Researcher: The target is the mycobacterial lipoprotein LpqH: MPPGTAQVTINDHALPETHAVKCVPMGSLTAVTTGDSAVGTNAFVSNESALTAKSVNISNLGGFTGSFADGLQGAAGVTLQGYTYTIRGRAEGFDTDNASLRAVGTFTIKVAC

The starting antibody Fv, numbered sequentially along each chain, is: VH: QVQLVQSGAEVKKPGSSVKVSCKASGGSLSNNELSWVRQAPGQGLEWMGWIFSNPDATNYAQKFQGRVIITADESSNTAYMELNSLKSEDTAVYYCAKLDITIVQTGNKYGLDVKIIWGQGTMVTVSS VL: DIVLTQTPLSLPVSLGDQASISCRSSQSLLDKYGNNNLHWYLQKPGQSPKLLIYKASNRASGVPDRFSGSGSGTDFTLKISRVEAEDLGVYFCSQQAVDDPYTFGAGTKLELK

Here is the predicted structure of the unmutated complex.
């Protein structure tokens, strides 16, 4: 993928490619952001030992809002090929169309830093 | 560190309404669920409902459906719980509670600290 | 709604004793992702509840290792290896199953003999 691009898939529905990408190193963590706080994703990945996902927040994408938090809810894995992260897993939250019930949303976030 | 500070105690008459506030400081209410839970004197905990602020979405326990309204105001970073048609059995301490995920640094290493943060509680007494 | 039944409702102890509290769920809390969606809280008199154990067996941040949780499906146990004065209060189990309202057990009061 070209640097500065991202492809997000929520519940098996691929969303349009975006250039709203920010990758910020913070020691062993990298903050990976797509979109903005209202509509987007924010992830923290660690390379302290193995490459691992620590959190993923999904805000109103593909009709889903929710989070993965390592050590509390959801699950995620991450791979890096060149400068492209692939963060894949599941988050707990709600569907926009049925916000009265807790739901699980699946995600794949590909981000070329 | 996130803190949740609730409005003060209230004494209400049956048939009236109460609106309890829950203000967050040191963090945002957005993108995380916030729940309201009550506890009658000498009783266990009872979940009332939750809200995500942005988008504004709620889920209410069946027992409270139609009597409770949970809202949030992002500009003031404050959530509200309004309970209508009060009865004496609504006498309870009302708590807000929120999932909090923070980044903590130990030397050169970064980790996540995951907590449930509770407000201090608001006593609502319903009596004639 | 999922009913959580705690036993005992009152548990008198001496300081230094081991304590064991049971929580039984009316439905399995083991989800298709392998998580047991059962949590434990402690509430001291005049205080708000504090999370001790999440997802059946994981200690929350800052919780001493004398607390341990176990169980799966419908039967769960909280153990305190050596009771200290700060451990006295009411213990609640709670559940956050997908597509169900959150519910709580009635509580177990841990108190001095």
């Amino acid at each position: 993928m070209p640097p500065g691009t991202a492809q997000v898939t929520i519940n098996d529905h691929a969303l349009p490619e975006t250039h709203a990408v920010k990758c910020v190193p913070m020691g062993s963590l990298t903050a990976v952001t797509t979109g903005d706080s209202a509509v987007g994703t924010n992830a923290f990945v660690s390379n302290e030992s193995a490459l691992t996902a620590k959190s993923v927040n999904i805000s109103n994408l593909g009709g889903f809002t929710g989070s993965f938090a390592d050590g509390l809810q959801g699950a995620a894995g991450v791979t890096l090929q060149g400068y492209t992260y692939t963060i894949r897993g599941r988050a707990e939250g709600f569907d926009t169309d049925n916000a009265s019930l807790r739901a699980v949303g699946t995600f794949t976030i590909k981000v070329a830093c | 560190q996130v803190q949740l500070v609730q409005s003060g105690a209230e004494v209400k008459k049956p048939g009236s309404s109460v609106k309890v506030s829950c203000k967050a400081s040191g963090g945002s209410l957005s993108n995380n669920e916030l729940s309201w839970v009550r506890q009658a004197p000498g009783q266990g905990l009872e979940w009332m409902g939750w809200i995500f602020s942005n988008p504004d979405a709620t889920n209410y326990a069946q027992k409270f459906q139609g009597r409770v309204i949970i809202t949030a105001d992002e500009s003031s970073n404050t959530a509200y719980m309004e309970l209508n048609s009060l009865k004496s059995e609504d006498t309870a301490v009302y708590y807000c509670a929120k999932l909090d995920i923070t980044i903590v640094q130990t030397g050169n290493k970064y980790g996540l600290d995951v907590k449930i943060i509770w407000g201090q509680g608001t006593m609502v007494t319903v009596s004639s | 709604d999922i009913v959580l039944t705690q036993t005992p409702l009152s548990l008198p102890v001496s300081l230094g004793d081991q304590a064991s509290i049971s929580c039984r769920s009316s439905q399995s809390l083991l989800d298709k992702y392998g998580n047991n969606n059962l949590h434990w809280y402690l509430q001291k008199p005049g205080q708000s509840p504090k999370l001790l154990i999440y997802k059946a067996s994981n200690r929350a941040s800052g919780v001493p290792d004398r607390f341990s949780g176990s169980g799966s499906g419908t039967d769960f146990t909280l153990k305190i290896s050596r009771v200290e004065a700060e451990d006295l209060g009411v213990y609640f189990c709670s559940q956050q199953a997908v597509d169900d309202p959150y519910t709580f057990g009635a509580g177990t009061k841990l108190e001095l003999k």

Modeller: However plausible, the structures and binding effects here are all computed, not measured.

Researcher: True or false: relative to the starting sequence, heavy-chain Y110M + light-chain Y33F would favor binding.

Modeller: False; it is predicted to disfavor binding. One tyrosine loses its ring and the other its hydroxyl, but neither antibody is placed reliably on the target, so contacts cannot explain the decline.

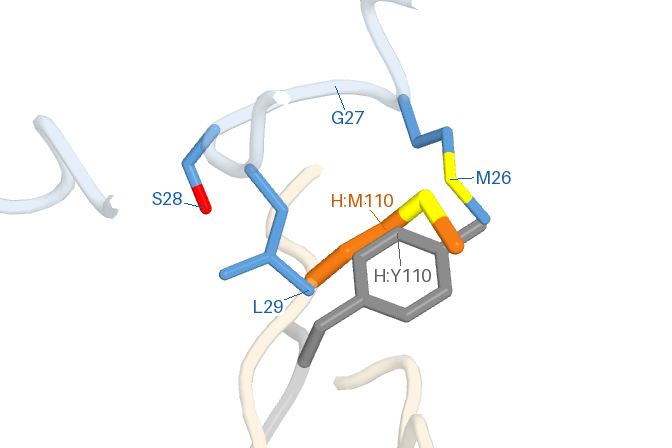
Heavy-chain Y110M, with the old side chain gray, the new one orange and target M26, G27, S28 and L29 blue. These views use one predicted model apiece and draw its polar contacts as dashes; the description keeps to bonds found in a majority of the models.

Researcher: Does heavy-chain E33W + N59M leave binding intact?

Modeller: No, it impairs predicted binding. Two polar side chains in CDR-H1 and CDR-H2 become hydrophobic, and the binding mode remains unresolved. The start remains the parent sequence.

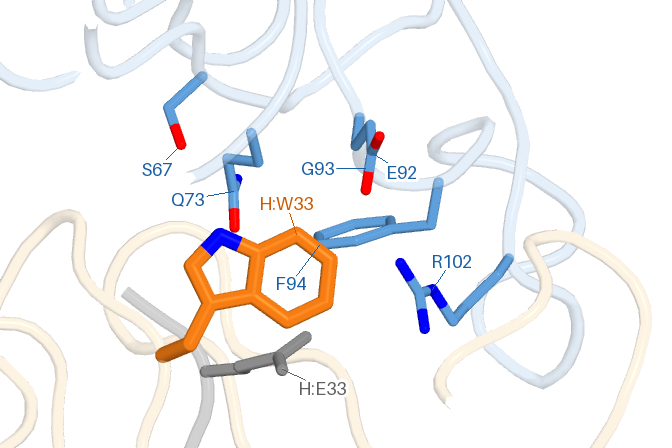
Heavy-chain E33W with target Q73, E92, F94 and R102.

Researcher: Does heavy-chain L112V + light-chain Q96T bind more tightly than the parent sequence?

Modeller: Yes, it is predicted to, and a credible complex emerges. In CDR-H3, the shorter, beta-branched V112 nestles against target L29, F44 and K54, while light-chain T96 only grazes target R102. This round cannot separate their effects, and both enter the parent sequence.

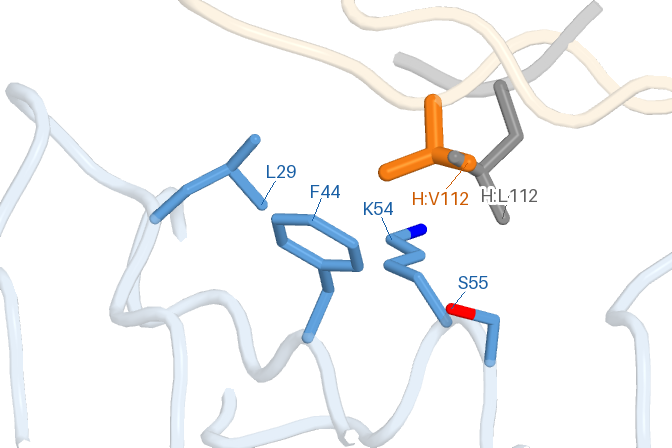
Heavy-chain L112V with target L29, F44, K54 and S55.

Researcher: How does light-chain N37Y compare with the parent sequence in affinity?

Modeller: Its predicted affinity falls short. The CDR-L1 asparagine just brushes target E92; with tyrosine, the antibody's placement becomes uncertain. The ring may be hard to accommodate, and asparagine stays.

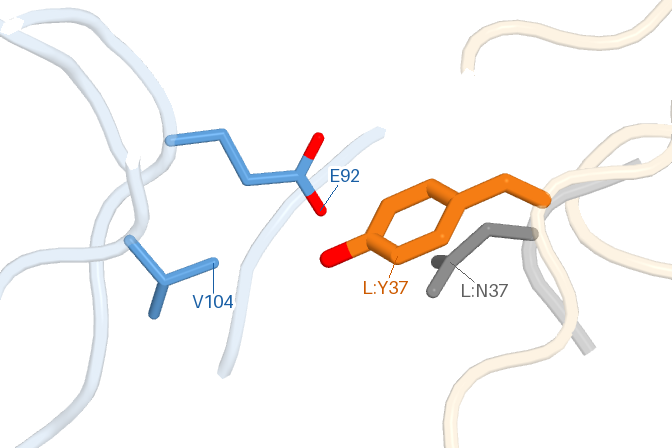
Light-chain N37Y with target E92 and V104.

Researcher: True or false: heavy-chain I103A + light-chain Y33N would favor binding.

Modeller: False; predicted binding is far weaker. The isoleucine rests against target M26, L29 and F44, and the tyrosine against target R90 and V104. Shrinking both leaves no dependable arrangement, plausibly because two patches lose their packing at once.

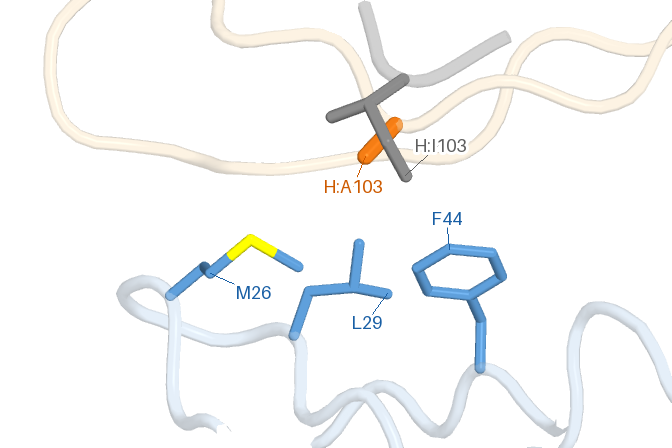
Heavy-chain I103A with target M26, L29 and F44.

Researcher: Does heavy-chain W50I + K109R leave binding intact?

Modeller: Yes, essentially untouched in the prediction. Isoleucine covers target F94 as tryptophan does, and arginine preserves lysine's salt bridge to target E48. New hydrogen bonds elsewhere, to target S59 and Q73, bring no net gain, so neither replacement is kept.

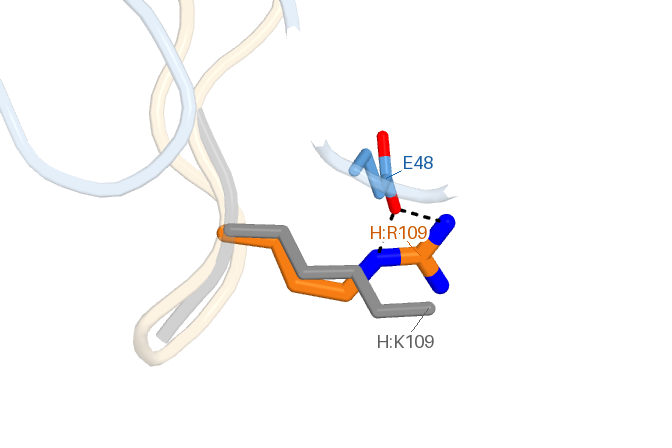
Heavy-chain K109R with target E48.

Researcher: Does the light-chain T96Q reversion bind more tightly than the parent sequence?

Modeller: No, it is expected to bind about as tightly. Either residue skims target R102, which gains a hydrogen bond from light-chain Y102 in the variant. This suggests heavy-chain L112V supplies most of the earlier improvement. Threonine nevertheless stays.

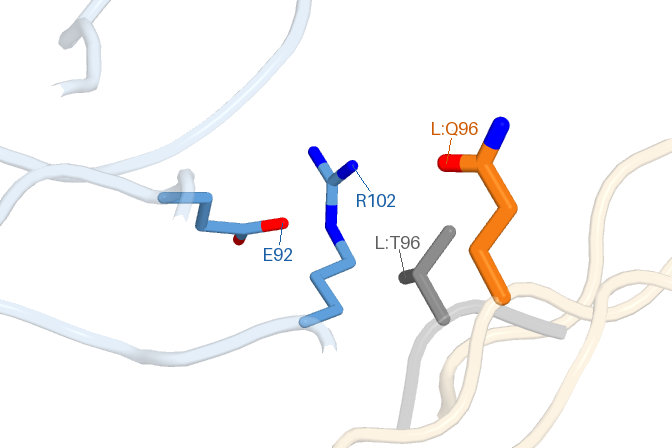
Light-chain T96Q with target E92 and R102.

Researcher: How does heavy-chain G111S + light-chain Y33K compare in affinity?

Modeller: It is predicted to fall far short. In the parent sequence, the glycine lightly touches target L29 and the tyrosine lies against target R90 and V104; the variant has no trustworthy placement. Lysine may repel that arginine, or serine may constrain CDR-H3, but neither is tested alone.

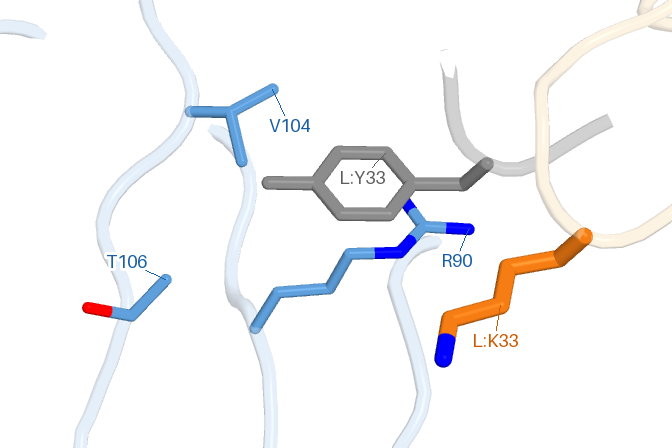
Light-chain Y33K with target R90, V104 and T106.

Researcher: True or false: light-chain D100Y would favor binding.

Modeller: True, and the predicted gain is large. The CDR-L3 aspartate scarcely reaches target L101 and R102, whereas tyrosine packs against both and against target S100. A broad ring apparently serves better here than a negative charge, even beside arginine. Light-chain D99 loses a backbone hydrogen bond to target R102, but heavy-chain N31 gains hydrogen bonds to target S37, N57 and S59. The replacement joins the parent sequence.

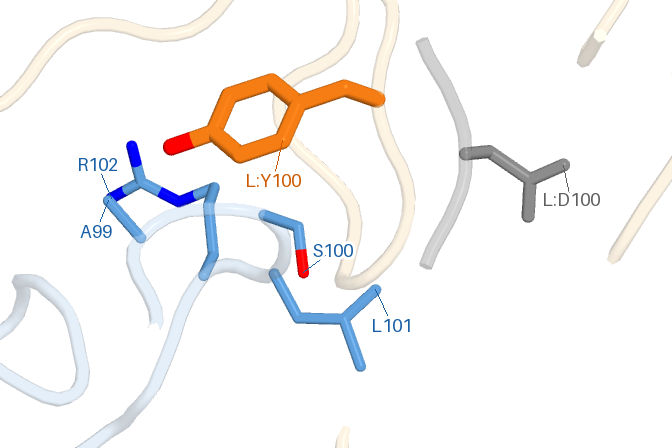
Light-chain D100Y with target A99, S100, L101 and R102, the old binder overlaid on the new pose.

Researcher: Does heavy-chain I103F leave binding intact?

Modeller: No, it impairs modelled binding. Isoleucine contacts target M26 and F44; phenylalanine keeps the methionine but trades F44 for L29. The salt bridge from heavy-chain K109 to target E48 also disappears. Shape seems to matter here as well as hydrophobicity.

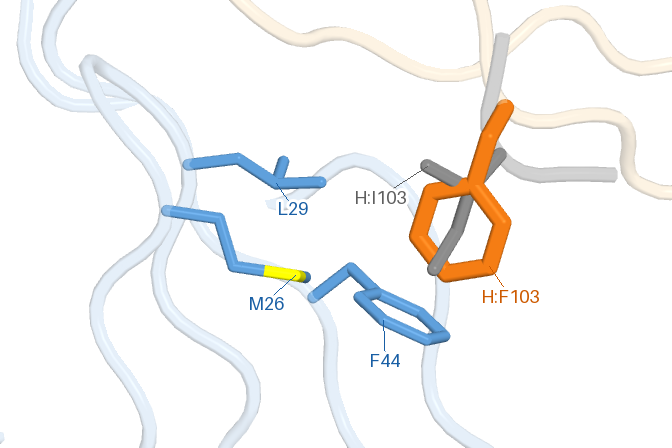
Heavy-chain I103F with target M26, L29 and F44.

Researcher: Does heavy-chain L99I + V112A bind more tightly than the parent sequence?

Modeller: No, far less tightly by prediction. Isoleucine retains leucine's contact with target L72 but loses Q73. Alanine retains valine's contact with target K54 but loses L29 and F44, and heavy-chain I103 leaves target M26. Poorer CDR-H3 packing is the likely cause, with each replacement's share unknown.

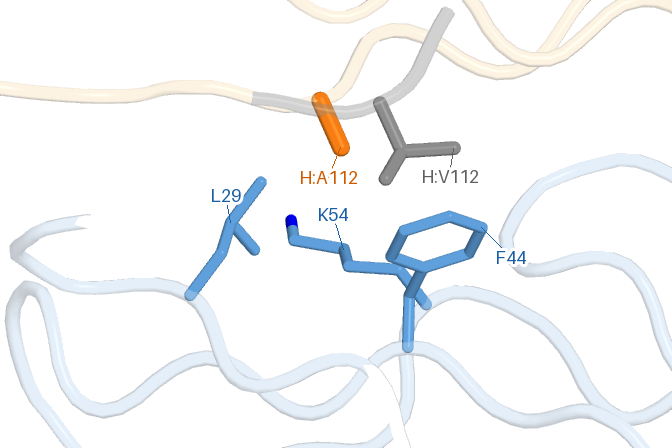
Heavy-chain V112A with target L29, F44 and K54.

Researcher: Where does heavy-chain I103E + G111K stand in affinity?

Modeller: Far below the parent sequence, as computed. Glutamate still meets target M26 and F44, and lysine, like glycine, hardly engages target L29. The cost may lie in stripping water from charged groups beside a nonpolar patch. Backbone hydrogen bonds involving target N57 and R102 are also lost.

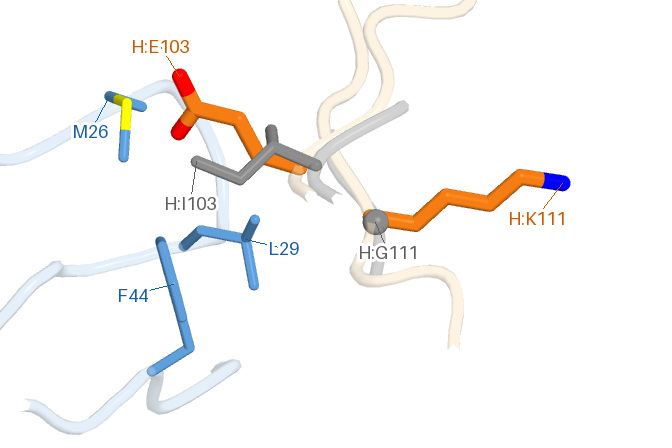
Heavy-chain I103E + G111K with target M26, L29 and F44.

Researcher: True or false: heavy-chain I103F + Y110L would favor binding.

Modeller: False; it strongly disfavors predicted binding. Both original residues cover target M26, and neither new one does. Phenylalanine sits against target F44 and K54. Leucine keeps target L29, but its backbone hydrogen bonding shifts from target S28 to E48 and K54. The salt bridge to target E48 breaks, and light-chain D31 approaches the like-charged target E92, suggesting a wider rearrangement.

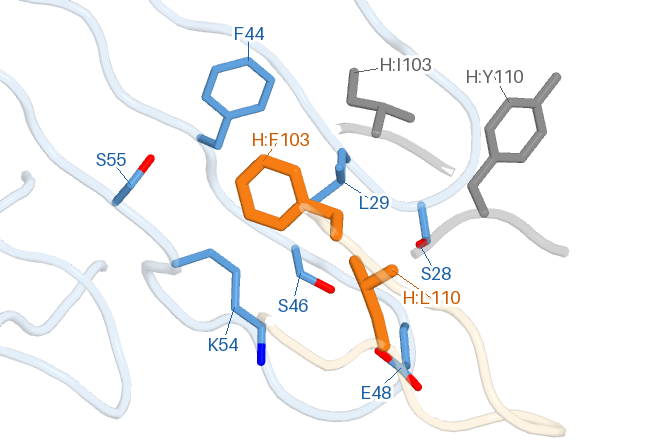
Heavy-chain I103F + Y110L with target S28, L29, F44, E48 and K54, the old binder overlaid on the new pose.

Researcher: On the current parent sequence, does light-chain N37Y leave binding intact?

Modeller: No, predicted binding suffers again. Asparagine now has no stable target contact, while tyrosine hydrogen-bonds to target E92 and packs against it and R102. However, heavy-chain N31, K109 and I116 lose interactions with target N57, E48 and L72, respectively. Those losses apparently outweigh the local gain.

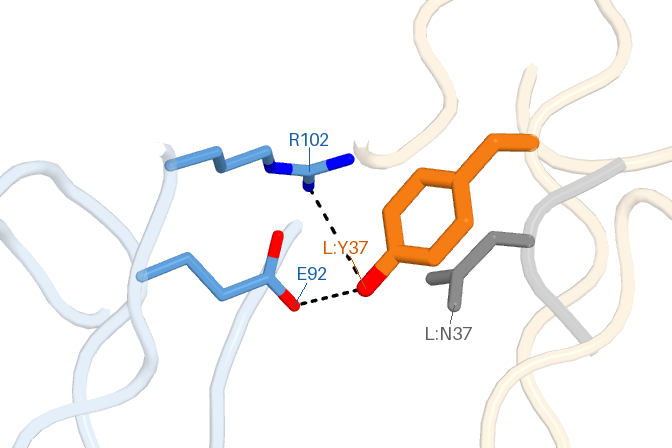
Light-chain N37Y with target E92 and R102.

Researcher: Does heavy-chain F52Y bind more tightly than the parent sequence?

Modeller: Yes, more tightly in the prediction, and it is carried forward. Either ring lies against target T65 and F94 from CDR-H2. The added hydroxyl has no evident target partner, and light-chain V98 loses a backbone hydrogen bond to target R102, so the contacts do not explain the gain.

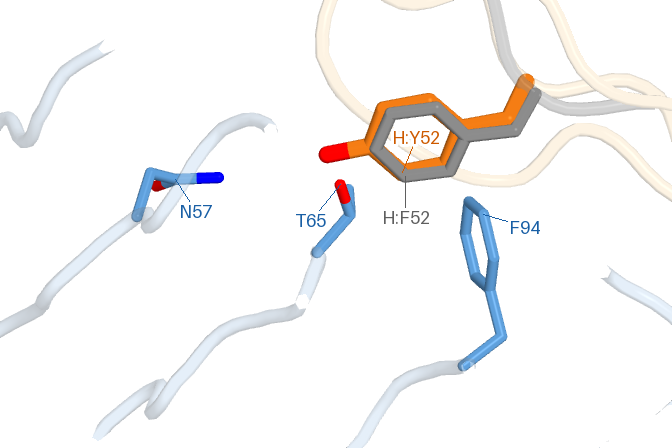
Heavy-chain F52Y with target N57, T65 and F94.

Researcher: How does light-chain Y33F alone compare in affinity?

Modeller: It closely matches the parent sequence in predicted affinity. Both rings contact target R90 and V104, so the hydroxyl appears dispensable. Tyrosine is retained.

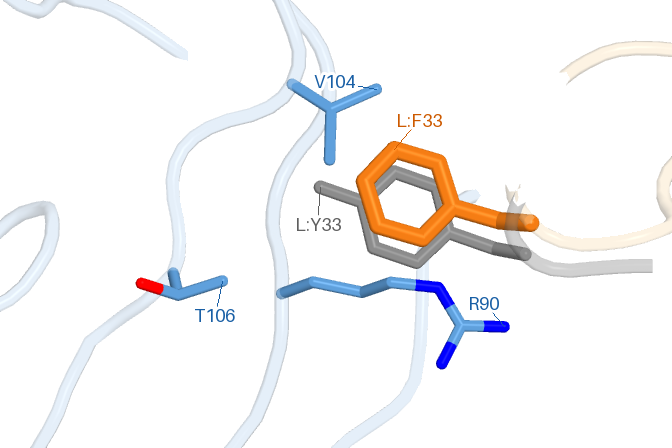
Light-chain Y33F with target R90, V104 and T106.

Researcher: True or false: heavy-chain P55N would favor binding.

Modeller: False; predicted binding is about unchanged. The CDR-H2 proline fits against target S59, T65 and T96, whereas asparagine only brushes target N60, T65 and T96. Hydrogen bonds to target S37 and S59 give way to others from heavy-chain N32 to target N57 and S67, perhaps compensating. Proline stays.

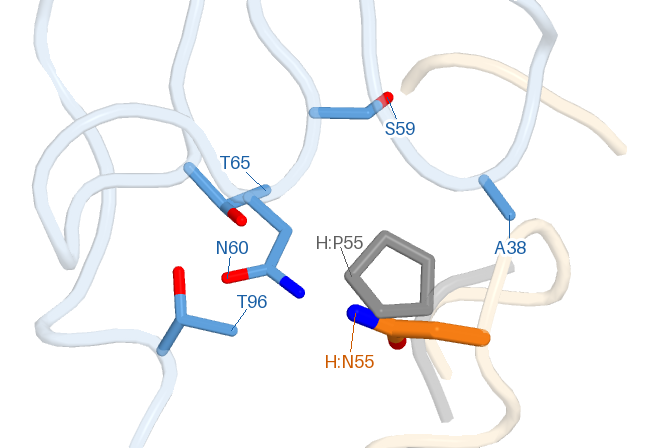
Heavy-chain P55N with target S59, N60, T65 and T96.

Researcher: Which design is best overall?

Modeller: The one carrying heavy-chain F52Y + L112V and light-chain Q96T + D100Y. It has a confidently modelled interface and is predicted to bind far better than the start: VH: QVQLVQSGAEVKKPGSSVKVSCKASGGSLSNNELSWVRQAPGQGLEWMGWIYSNPDATNYAQKFQGRVIITADESSNTAYMELNSLKSEDTAVYYCAKLDITIVQTGNKYGVDVKIIWGQGTMVTVSS VL: DIVLTQTPLSLPVSLGDQASISCRSSQSLLDKYGNNNLHWYLQKPGQSPKLLIYKASNRASGVPDRFSGSGSGTDFTLKISRVEAEDLGVYFCSQTAVDYPYTFGAGTKLELK

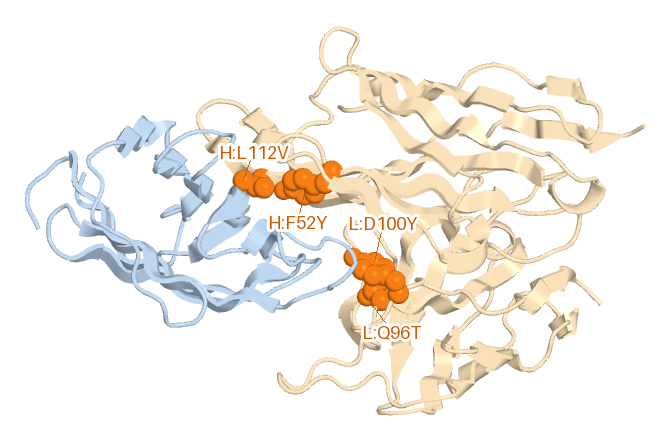
The final complex, with the target pale blue, the binder pale orange and side chains differing from the start as orange spheres.

Researcher: What does this target want from a binder?

Modeller: The predictions favor closely fitted hydrophobic side chains in CDR-H3. Heavy-chain I103, Y110 and V112 cover the patch around target M26, L29 and F44, while heavy-chain L99, V114 and I116 gather around target L72.

They also favor tyrosine at light-chain 100 against target S100 and R102, and at heavy-chain 52 against target T65 and F94. Either tyrosine or phenylalanine suits light-chain 33, beside target R90 and V104. Polar support comes from heavy-chain N31 and from positive charges at heavy-chain 109 and light-chain 55, facing target E48 and E92.

The predictions disfavor phenylalanine at heavy-chain 103 and tyrosine at light-chain 37. Rounds with paired replacements also argue, less specifically, against alanine at heavy-chain 103 or 112, charges at heavy-chain 103 and 111, and removing the rings at heavy-chain 110 or light-chain 33.